# Mutating a nanobody against a Microviridae nonstructural protein

The target is a nonstructural protein from an unclassified member of the Microviridae, possibly just one domain of it.

Target sequence: MKIFTVHDSKAEAYLPPFYMKTKGEALRAFETTVKDTNSQFNKYPHDYTLVELGNFDENSAAIVTHQAPLILANASEYIH

The binder is a nanobody (VHH) of 121 residues.

Starting sequence: QVQLVESGGGLVQAGGSLRLSCAASGFTLRDYVTHWYRQAPGKEREWVAAILRYLGNTHYADSVKGRFTISRDNAKNTVYLQMNSLKPEDTAVYYCNVEDFSDLEEDKEYWGQGTQVTVSS

Backbone model:
């Protein structure tokens, strides 16, 4: 499993992390939320950046993080 | 097929500048996230900068922020890394990486062969 989160640049903090099998799945879920007109990602899209933190090994429960968050998308990429 | 070719590396004195290029063939860079990584001898590969899809939002590692600029020329299908105020610590092989998220079942990524940057004191 891969571990993802969203950085909120106004709060200077990361939202609770979530798990997906692939980057593509995480990007699709992020896009869906960004296109939801009720979401904060839709309202303030420049503030939210999707990142990958690392991996969760389902067999050992080990969590191994990347040296730095891997930047995948900013919410503004989905809104004109 | 898909190919990334880095160029522009070389030997430069501390305080100098270089511009690296990552030219792509087989796909359109505008549609993908492009990263620069570097690896110094005996060290792990280190993330340097990213340019996002379409609008081209940019992100940098703290060690290079203010000195390096990533950019994309869509007409030339090329991503650049402008490196200013170079330090001996910037000496590494620099790699271009492209993330392809189009397949929900598996991640795809592409790497170039790398270009050597050597900064002498």
């Amino acid at each position: 499993m891969k571990i993802f989160t969203v950085h909120d640049s106004k709060a200077e903090a990361y939202l609770p992390p979530f798990y997906m099998k692939t980057k593509g799945e995480a990007l699709r879920a992020f896009e869906t939320t960004v296109k939801d007109t009720n979401s904060q990602f839709n309202k303030y899209p420049h503030d939210y950046t999707l990142v990958e933190l690392g991996n969760f090994d389902e067999n050992s429960a080990a969590i191994v993080t990347h040296q730095a968050p891997l930047i995948l998308a900013n919410a503004s990429e989905y809104i004109h | 097929q898909v190919q990334l070719v880095e160029s522009g590396g070389g030997l430069v004195q501390a305080g100098g500048s270089l511009r690296l290029s990552c030219a792509a063939s087989g796909f359109t860079l505008r549609d993908y996230v492009t990263h620069w990584y570097r690896q110094a001898p005996g060290k792990e590969r280190e993330w340097v900068a990213a340019i996002l899809r379409y609008l081209g939002n940019t992100h940098y590692a703290d060690s290079v922020k203010g000195r390096f600029t990533i950019s994309r020329d869509n007409a030339k299908n090329t991503v650049y890394l402008q490196m200013n105020s170079l330090k001996p610590e910037d000496t590494a092989v620099y790699y271009c990486n492209v993330e392809d998220f189009s397949d929900l079942e598996e991640d795809k990524e592409y790497w170039g062969q790398g270009t050597q940057v050597t900064v002498s004191s």

The target site spans helical residues around Lys23 to Arg28 and Ser76 to Tyr78, strand residues Lys2, Thr49 and Leu70 to Asn74, and loop residues Thr22, Gln67 and Ala68. Numbering runs sequentially along each chain and follows no antibody scheme.

Every structure and binding outcome here comes from computation, not experiment. Each candidate carries one or more binder mutations and is compared with the incumbent, the best design so far. The first incumbent is the starting design, which has no reliable modelled position on the target.

## Arginine 53 to serine

Does binding go up, go down or stay flat after mutating arginine 53 to serine in CDR2?

Prediction: Down. A long, positive side chain becomes short and neutral. Neither version docks reliably, so no particular contact can be blamed, and the incumbent stays.

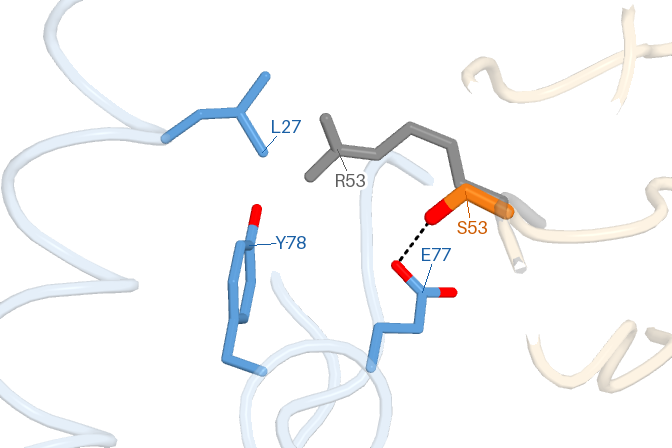
Arginine 53 to serine, with the old side chain gray, the new one orange, and target Leu27, Glu77 and Tyr78 blue. Each close-up shows one of several predicted models, with close polar atoms joined by dashes; some don't hold up in repeat predictions, and the text doesn't count them.

## Leucine 52 to proline

Does leucine 52 to proline, in CDR2, disrupt association with the target?

Prediction: Yes, association suffers. Proline restricts the backbone and removes its hydrogen-bond donor, but without a dependable pose for either design, the cause is unknown. Leu52 stays.

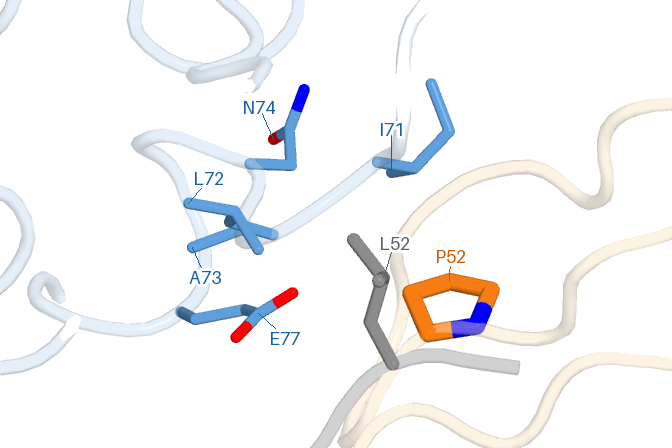
Leucine 52 to proline, with target Ile71 to Asn74 and Glu77.

## Arginine 53 to leucine

What consequence does arginine 53 to leucine have for binding?

Prediction: Binding weakens, and the candidate is dropped. The pose remains uncertain. Like serine, leucine lacks arginine's charge and reach, which hints that one or both matter.

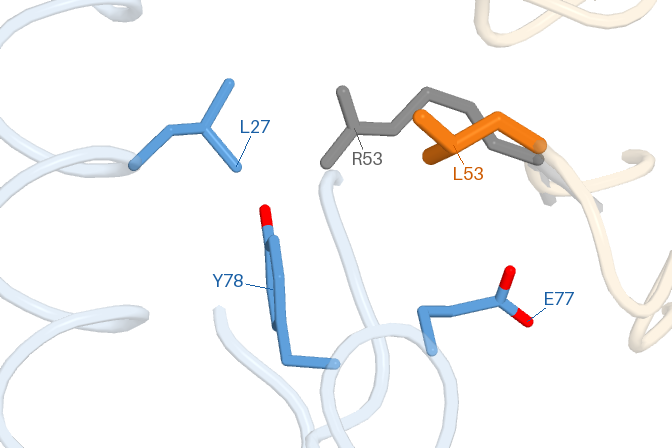
Arginine 53 to leucine, with target Leu27, Glu77 and Tyr78.

## Aspartate 107 to glutamate

Is binding preserved, improved or reduced by aspartate 107 to glutamate in CDR3?

Prediction: Reduced, so Asp107 stays. Glutamate keeps the negative charge but is one carbon longer. There are no trustworthy contacts to compare, though charge alone appears insufficient.

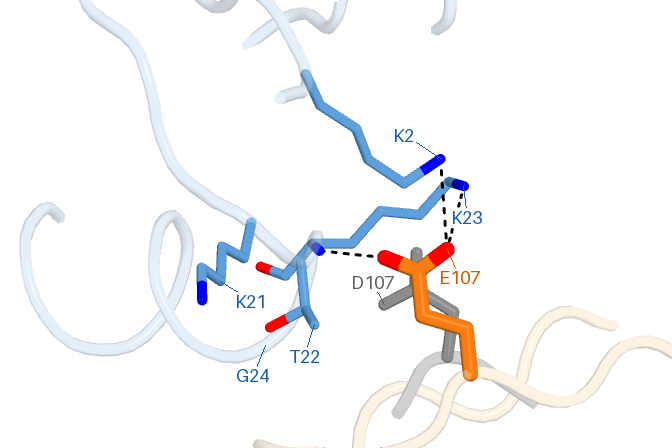
Aspartate 107 to glutamate, with target Lys2 and Lys21 to Gly24.

## Aspartate 107 to phenylalanine

Can aspartate 107 to phenylalanine be regarded as beneficial for engaging the target?

Prediction: No, it is detrimental and is dropped. A small acid becomes an aromatic ring, and docking is still unresolved. Both replacements are larger than aspartate, so size may count.

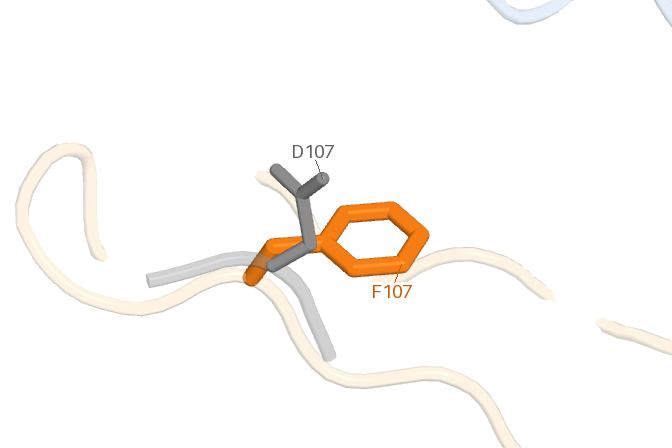
Aspartate 107 to phenylalanine, with the old binder laid onto the new pose and no target residue near enough to draw.

## Phenylalanine 101 to serine

Is binding up, down or flat after phenylalanine 101 to serine in CDR3?

Prediction: Flat, and the incumbent stays. Losing the ring makes little difference, but comparing two designs that lack a settled pose says little about what this position needs.

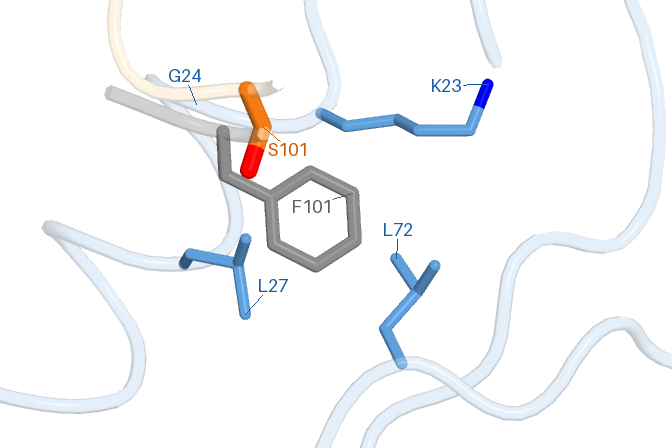
Phenylalanine 101 to serine, with target Lys23, Gly24, Leu27 and Leu72.

## Glutamate 105 to glutamine

Does glutamate 105 to glutamine, in CDR3, disrupt association?

Prediction: No, association is about the same. The amide removes the charge while keeping the shape. Placement on the target stays uncertain, and the mutation is not kept.

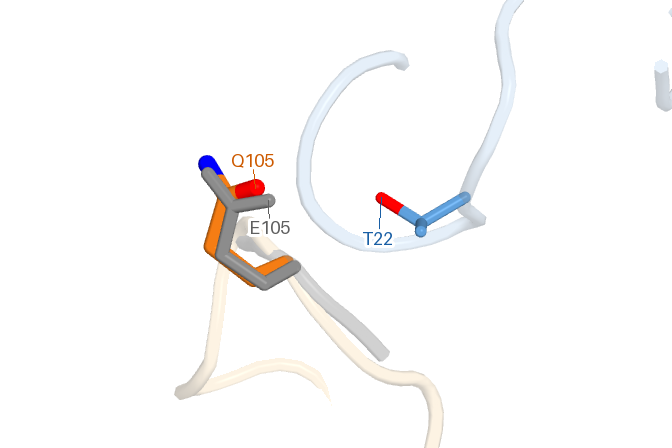
Glutamate 105 to glutamine, with target Thr22.

## Leucine 52 to methionine, leucine 55 to tyrosine, aspartate 107 to valine

What follows from combining leucine 52 to methionine and leucine 55 to tyrosine in CDR2 with aspartate 107 to valine in CDR3?

Prediction: Binding weakens, and all three are dropped. The candidate adds flexibility and an aromatic ring while removing an acid. With no reliable pose, the loss cannot be assigned to any one mutation.

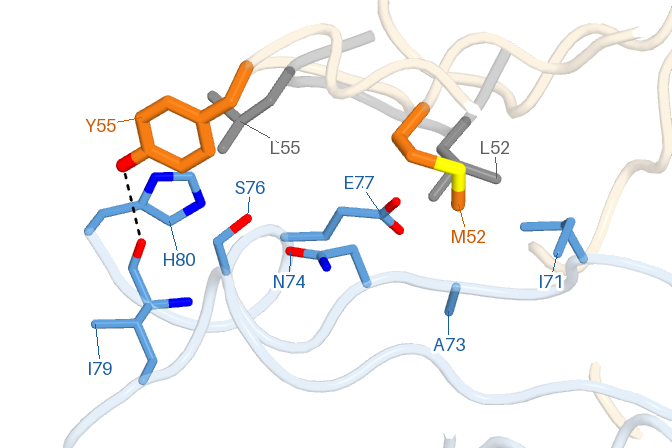
Leucine 52 to methionine and leucine 55 to tyrosine, with target Ile71, Ala73, Asn74, Ser76, Glu77, Ile79 and His80.

## Tyrosine 54 to phenylalanine

Is binding preserved, improved or reduced by tyrosine 54 to phenylalanine in CDR2?

Prediction: Preserved. Only a hydroxyl is removed, and neither design docks clearly enough to reveal a role for it. Tyr54 stays.

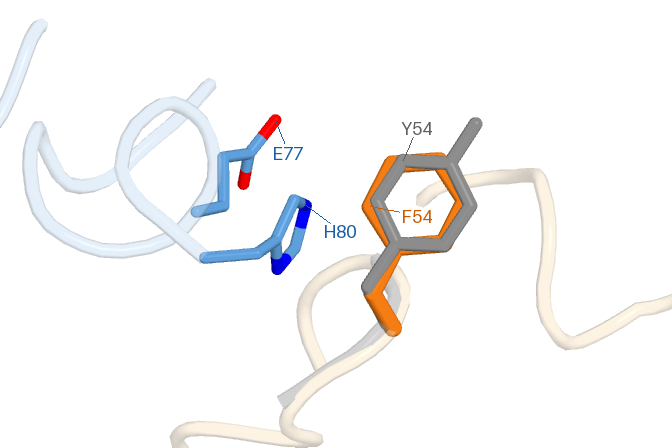
Tyrosine 54 to phenylalanine, with target Glu77 and His80.

## Arginine 53 to threonine

Is arginine 53 to threonine beneficial for engagement?

Prediction: No, it is detrimental, so Arg53 stays. Contacts remain undefined, but threonine joins serine and leucine as a shorter, neutral replacement that fares worse.

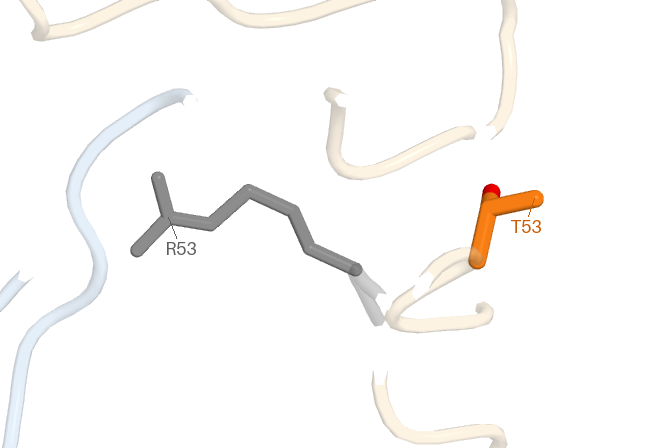
Arginine 53 to threonine, with the old binder laid onto the new pose and no target residue within drawing range.

## Leucine 104 to isoleucine

Does binding go up, go down or stay flat after leucine 104 to isoleucine in CDR3?

Prediction: Up, and this candidate becomes the incumbent. The binder now takes a well-defined position. Ile104 forms a backbone hydrogen bond to target Thr22 and rests against target Glu25 and Arg28. Isoleucine branches closer to the backbone than leucine, which may steady the loop beside this helix.

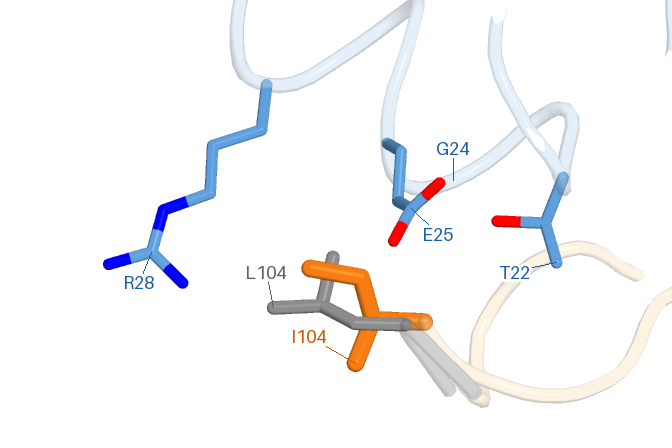
Leucine 104 to isoleucine, with target Thr22, Gly24, Glu25 and Arg28.

## Phenylalanine 101 to leucine

Does phenylalanine 101 to leucine disrupt association?

Prediction: No, association is promoted, giving a new incumbent. Both side chains lie against target Lys23, Leu27 and Leu72. Elsewhere, binder Glu44 gains contact with target Gln67 and binder Asp107 with target Lys2, while binder Ile104 loses target Glu25. The smaller leucine may let the binder settle differently while still covering this hydrophobic patch.

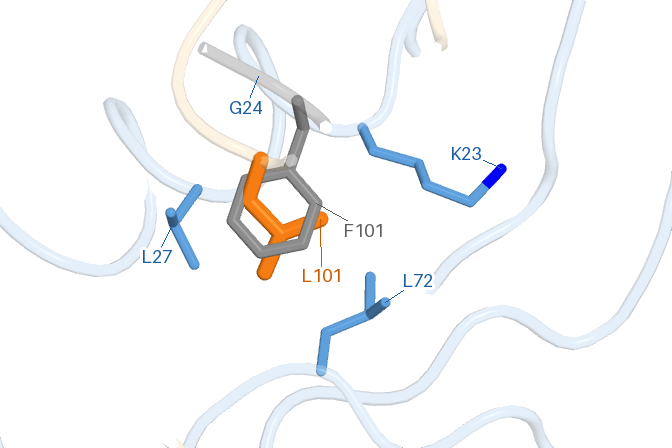
Phenylalanine 101 to leucine, with target Lys23, Gly24, Leu27 and Leu72.

## Leucine 101 to isoleucine

What consequence does leucine 101 to isoleucine have for binding?

Prediction: Essentially none, so Leu101 stays. Isoleucine keeps target Lys23 and Leu27 but loses Leu72, and binder Asp107 comes close to the similarly charged target Glu52. These changes look unfavorable, yet they carry no clear predicted cost.

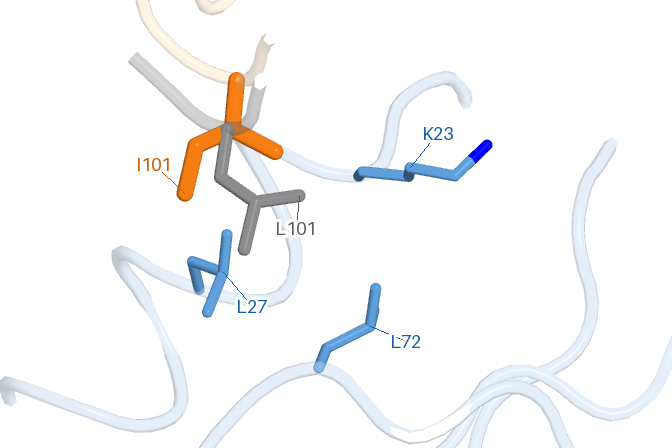
Leucine 101 to isoleucine, with target Lys23, Leu27 and Leu72.

## Arginine 53 to phenylalanine

Is binding preserved, improved or reduced by arginine 53 to phenylalanine?

Prediction: Greatly reduced, and the candidate is dropped. In the incumbent, Arg53 forms a salt bridge with target Glu77 and a hydrogen bond to target Tyr78. Phenylalanine can make neither, and the binder loses its defined pose. A need for a long, positive hydrogen-bond donor would also explain the serine, leucine and threonine results.

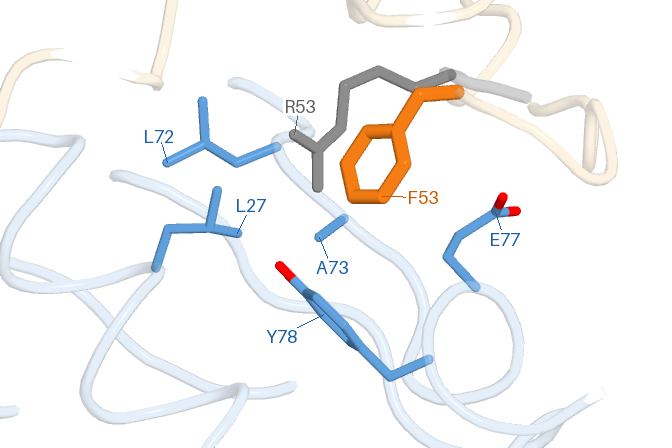
Arginine 53 to phenylalanine, with target Leu27, Leu72, Ala73, Glu77 and Tyr78.

## Glutamate 99 to leucine

Can glutamate 99 to leucine, in CDR3, be regarded as beneficial?

Prediction: Yes, greatly so, and it is carried forward. Glu99 lies against target Lys23 and forms a salt bridge with it. Leucine gives up that bridge, keeps the packing and also reaches target Leu70. Burying a carboxylate means stripping away its water, so a hydrophobic side chain probably suits the space between Leu70 and the lysine's carbon chain better.

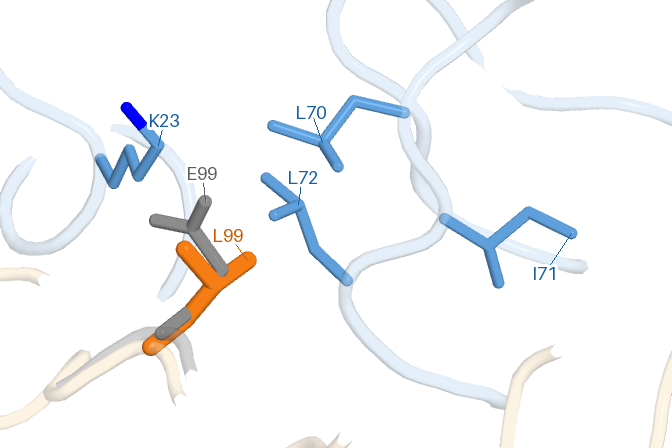
Glutamate 99 to leucine, with target Lys23 and Leu70 to Leu72.

## Histidine 59 to tyrosine, aspartate 103 to serine, glutamate 105 to tyrosine

Is binding up, down or flat after histidine 59 to tyrosine in CDR2, together with aspartate 103 to serine and glutamate 105 to tyrosine in CDR3?

Prediction: Up, and all three enter the incumbent. Tyr59 keeps histidine's contact with target Ile71 and adds target Thr49. Before and after, position 103 only grazes target Thr22 and Gly24, and position 105 only brushes Thr22.

Nearby, binder Leu52 trades target Ile71 for Glu77, binder Leu55 leaves target Ser76, and binder Ile104 gains target Glu25 and Arg28. The larger ring or the removal of two acids could help, but no mutation here is tested alone.

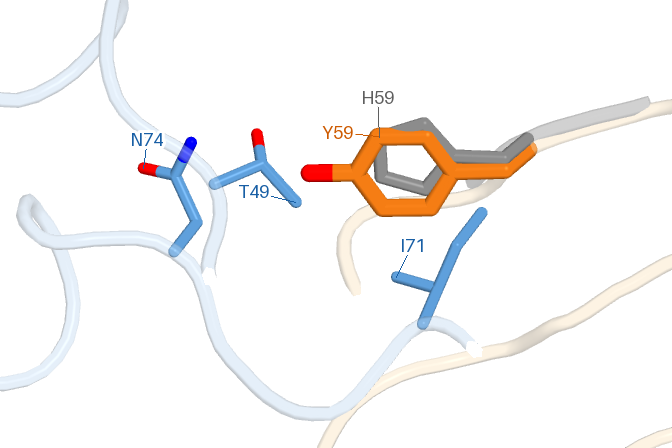
Histidine 59 to tyrosine, with target Thr49, Ile71 and Asn74.

## Leucine 52 to phenylalanine, arginine 53 to histidine, isoleucine 104 to methionine

Do leucine 52 to phenylalanine, arginine 53 to histidine and isoleucine 104 to methionine together disrupt association?

Prediction: Yes, severely, and the incumbent stays. Before mutation, Leu52 sits against target Ala73, Asn74 and Glu77, and Arg53 bonds to target Glu77 and Tyr78. Ile104 hydrogen-bonds through the backbone to target Thr22 and touches Gly24, Glu25 and Arg28. Afterward, no dependable pose remains. Shorter, mostly neutral histidine is a plausible culprit, but the three effects cannot be separated.

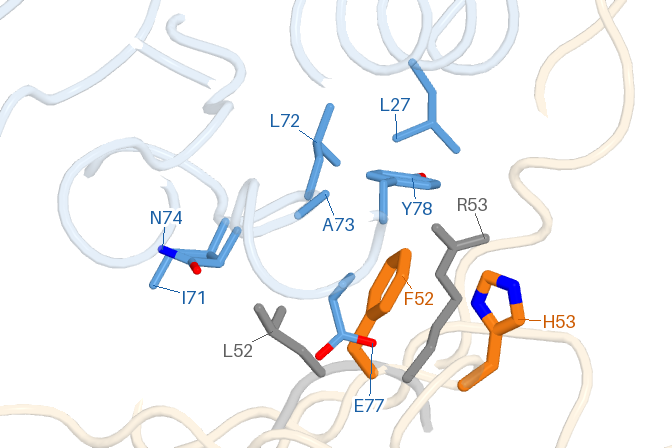
Leucine 52 to phenylalanine and arginine 53 to histidine, with target Leu27, Ile71 to Asn74, Glu77 and Tyr78.

## Asparagine 57 to leucine

What consequence does asparagine 57 to leucine, in CDR2, have for binding?

Prediction: Little or none, so Asn57 stays. Asparagine skims target Asn74 and Ser76, whereas leucine makes fuller contact with Asn74. Meanwhile, binder Arg53 loses its salt bridge to target Glu77. Gain and loss may offset each other.

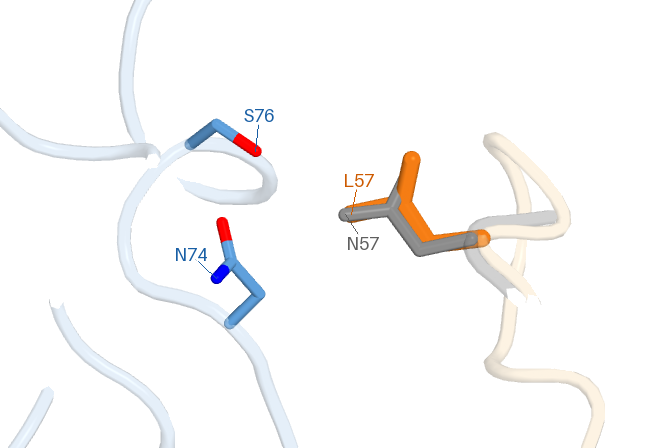
Asparagine 57 to leucine, with target Asn74 and Ser76.

## What the target wants from a binder

The best design carries Tyr59, Leu99, Leu101, Ser103, Ile104 and Tyr105. It has a confidently modelled interface and far better predicted binding than the starting design.

Final sequence: QVQLVESGGGLVQAGGSLRLSCAASGFTLRDYVTHWYRQAPGKEREWVAAILRYLGNTYYADSVKGRFTISRDNAKNTVYLQMNSLKPEDTAVYYCNVLDLSSIYEDKEYWGQGTQVTVSS

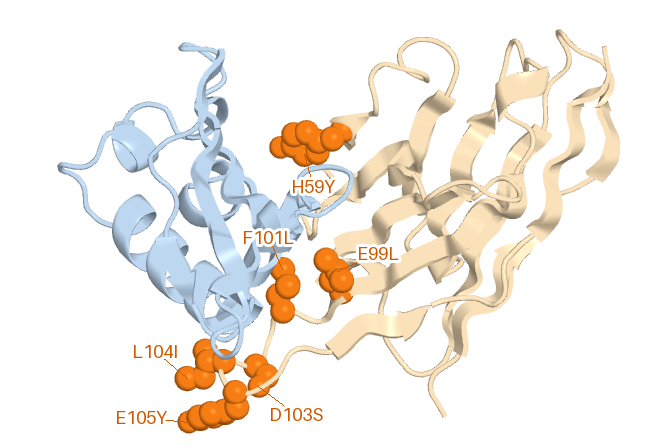
The final complex, with the target pale blue, the binder pale orange and the side chains that differ from the start as orange spheres.

The predictions favor aliphatic side chains in CDR3: leucine at 99 against target Lys23 and Leu70, leucine or isoleucine at 101 against target Lys23 and Leu27, and isoleucine at 104 beside target Thr22 to Arg28.

They favor charge on either side of this patch. Binder Arg53 pairs with target Glu77 and hydrogen-bonds to Tyr78. Binder Asp107 forms salt bridges with target Lys2 and Lys23 and a hydrogen bond to the Lys23 backbone.

The modelled interface also rests on binder Leu52 against target Ala73, Asn74 and Glu77, and on binder Tyr59 against target Thr49 and Ile71. Several untested positions contribute too. Binder His35 touches target Leu70 and Ile71 and hydrogen-bonds to the Ile71 backbone. In the framework, Glu44 and Glu46 meet target Gln67, while Trp47 forms a backbone hydrogen bond to Gln67 and covers Ala68 and Ile71.

The predictions argue against replacing Arg53 or Asp107, putting proline at 52, or keeping glutamate at 99, where hydrophobic packing appears to be worth more than a salt bridge.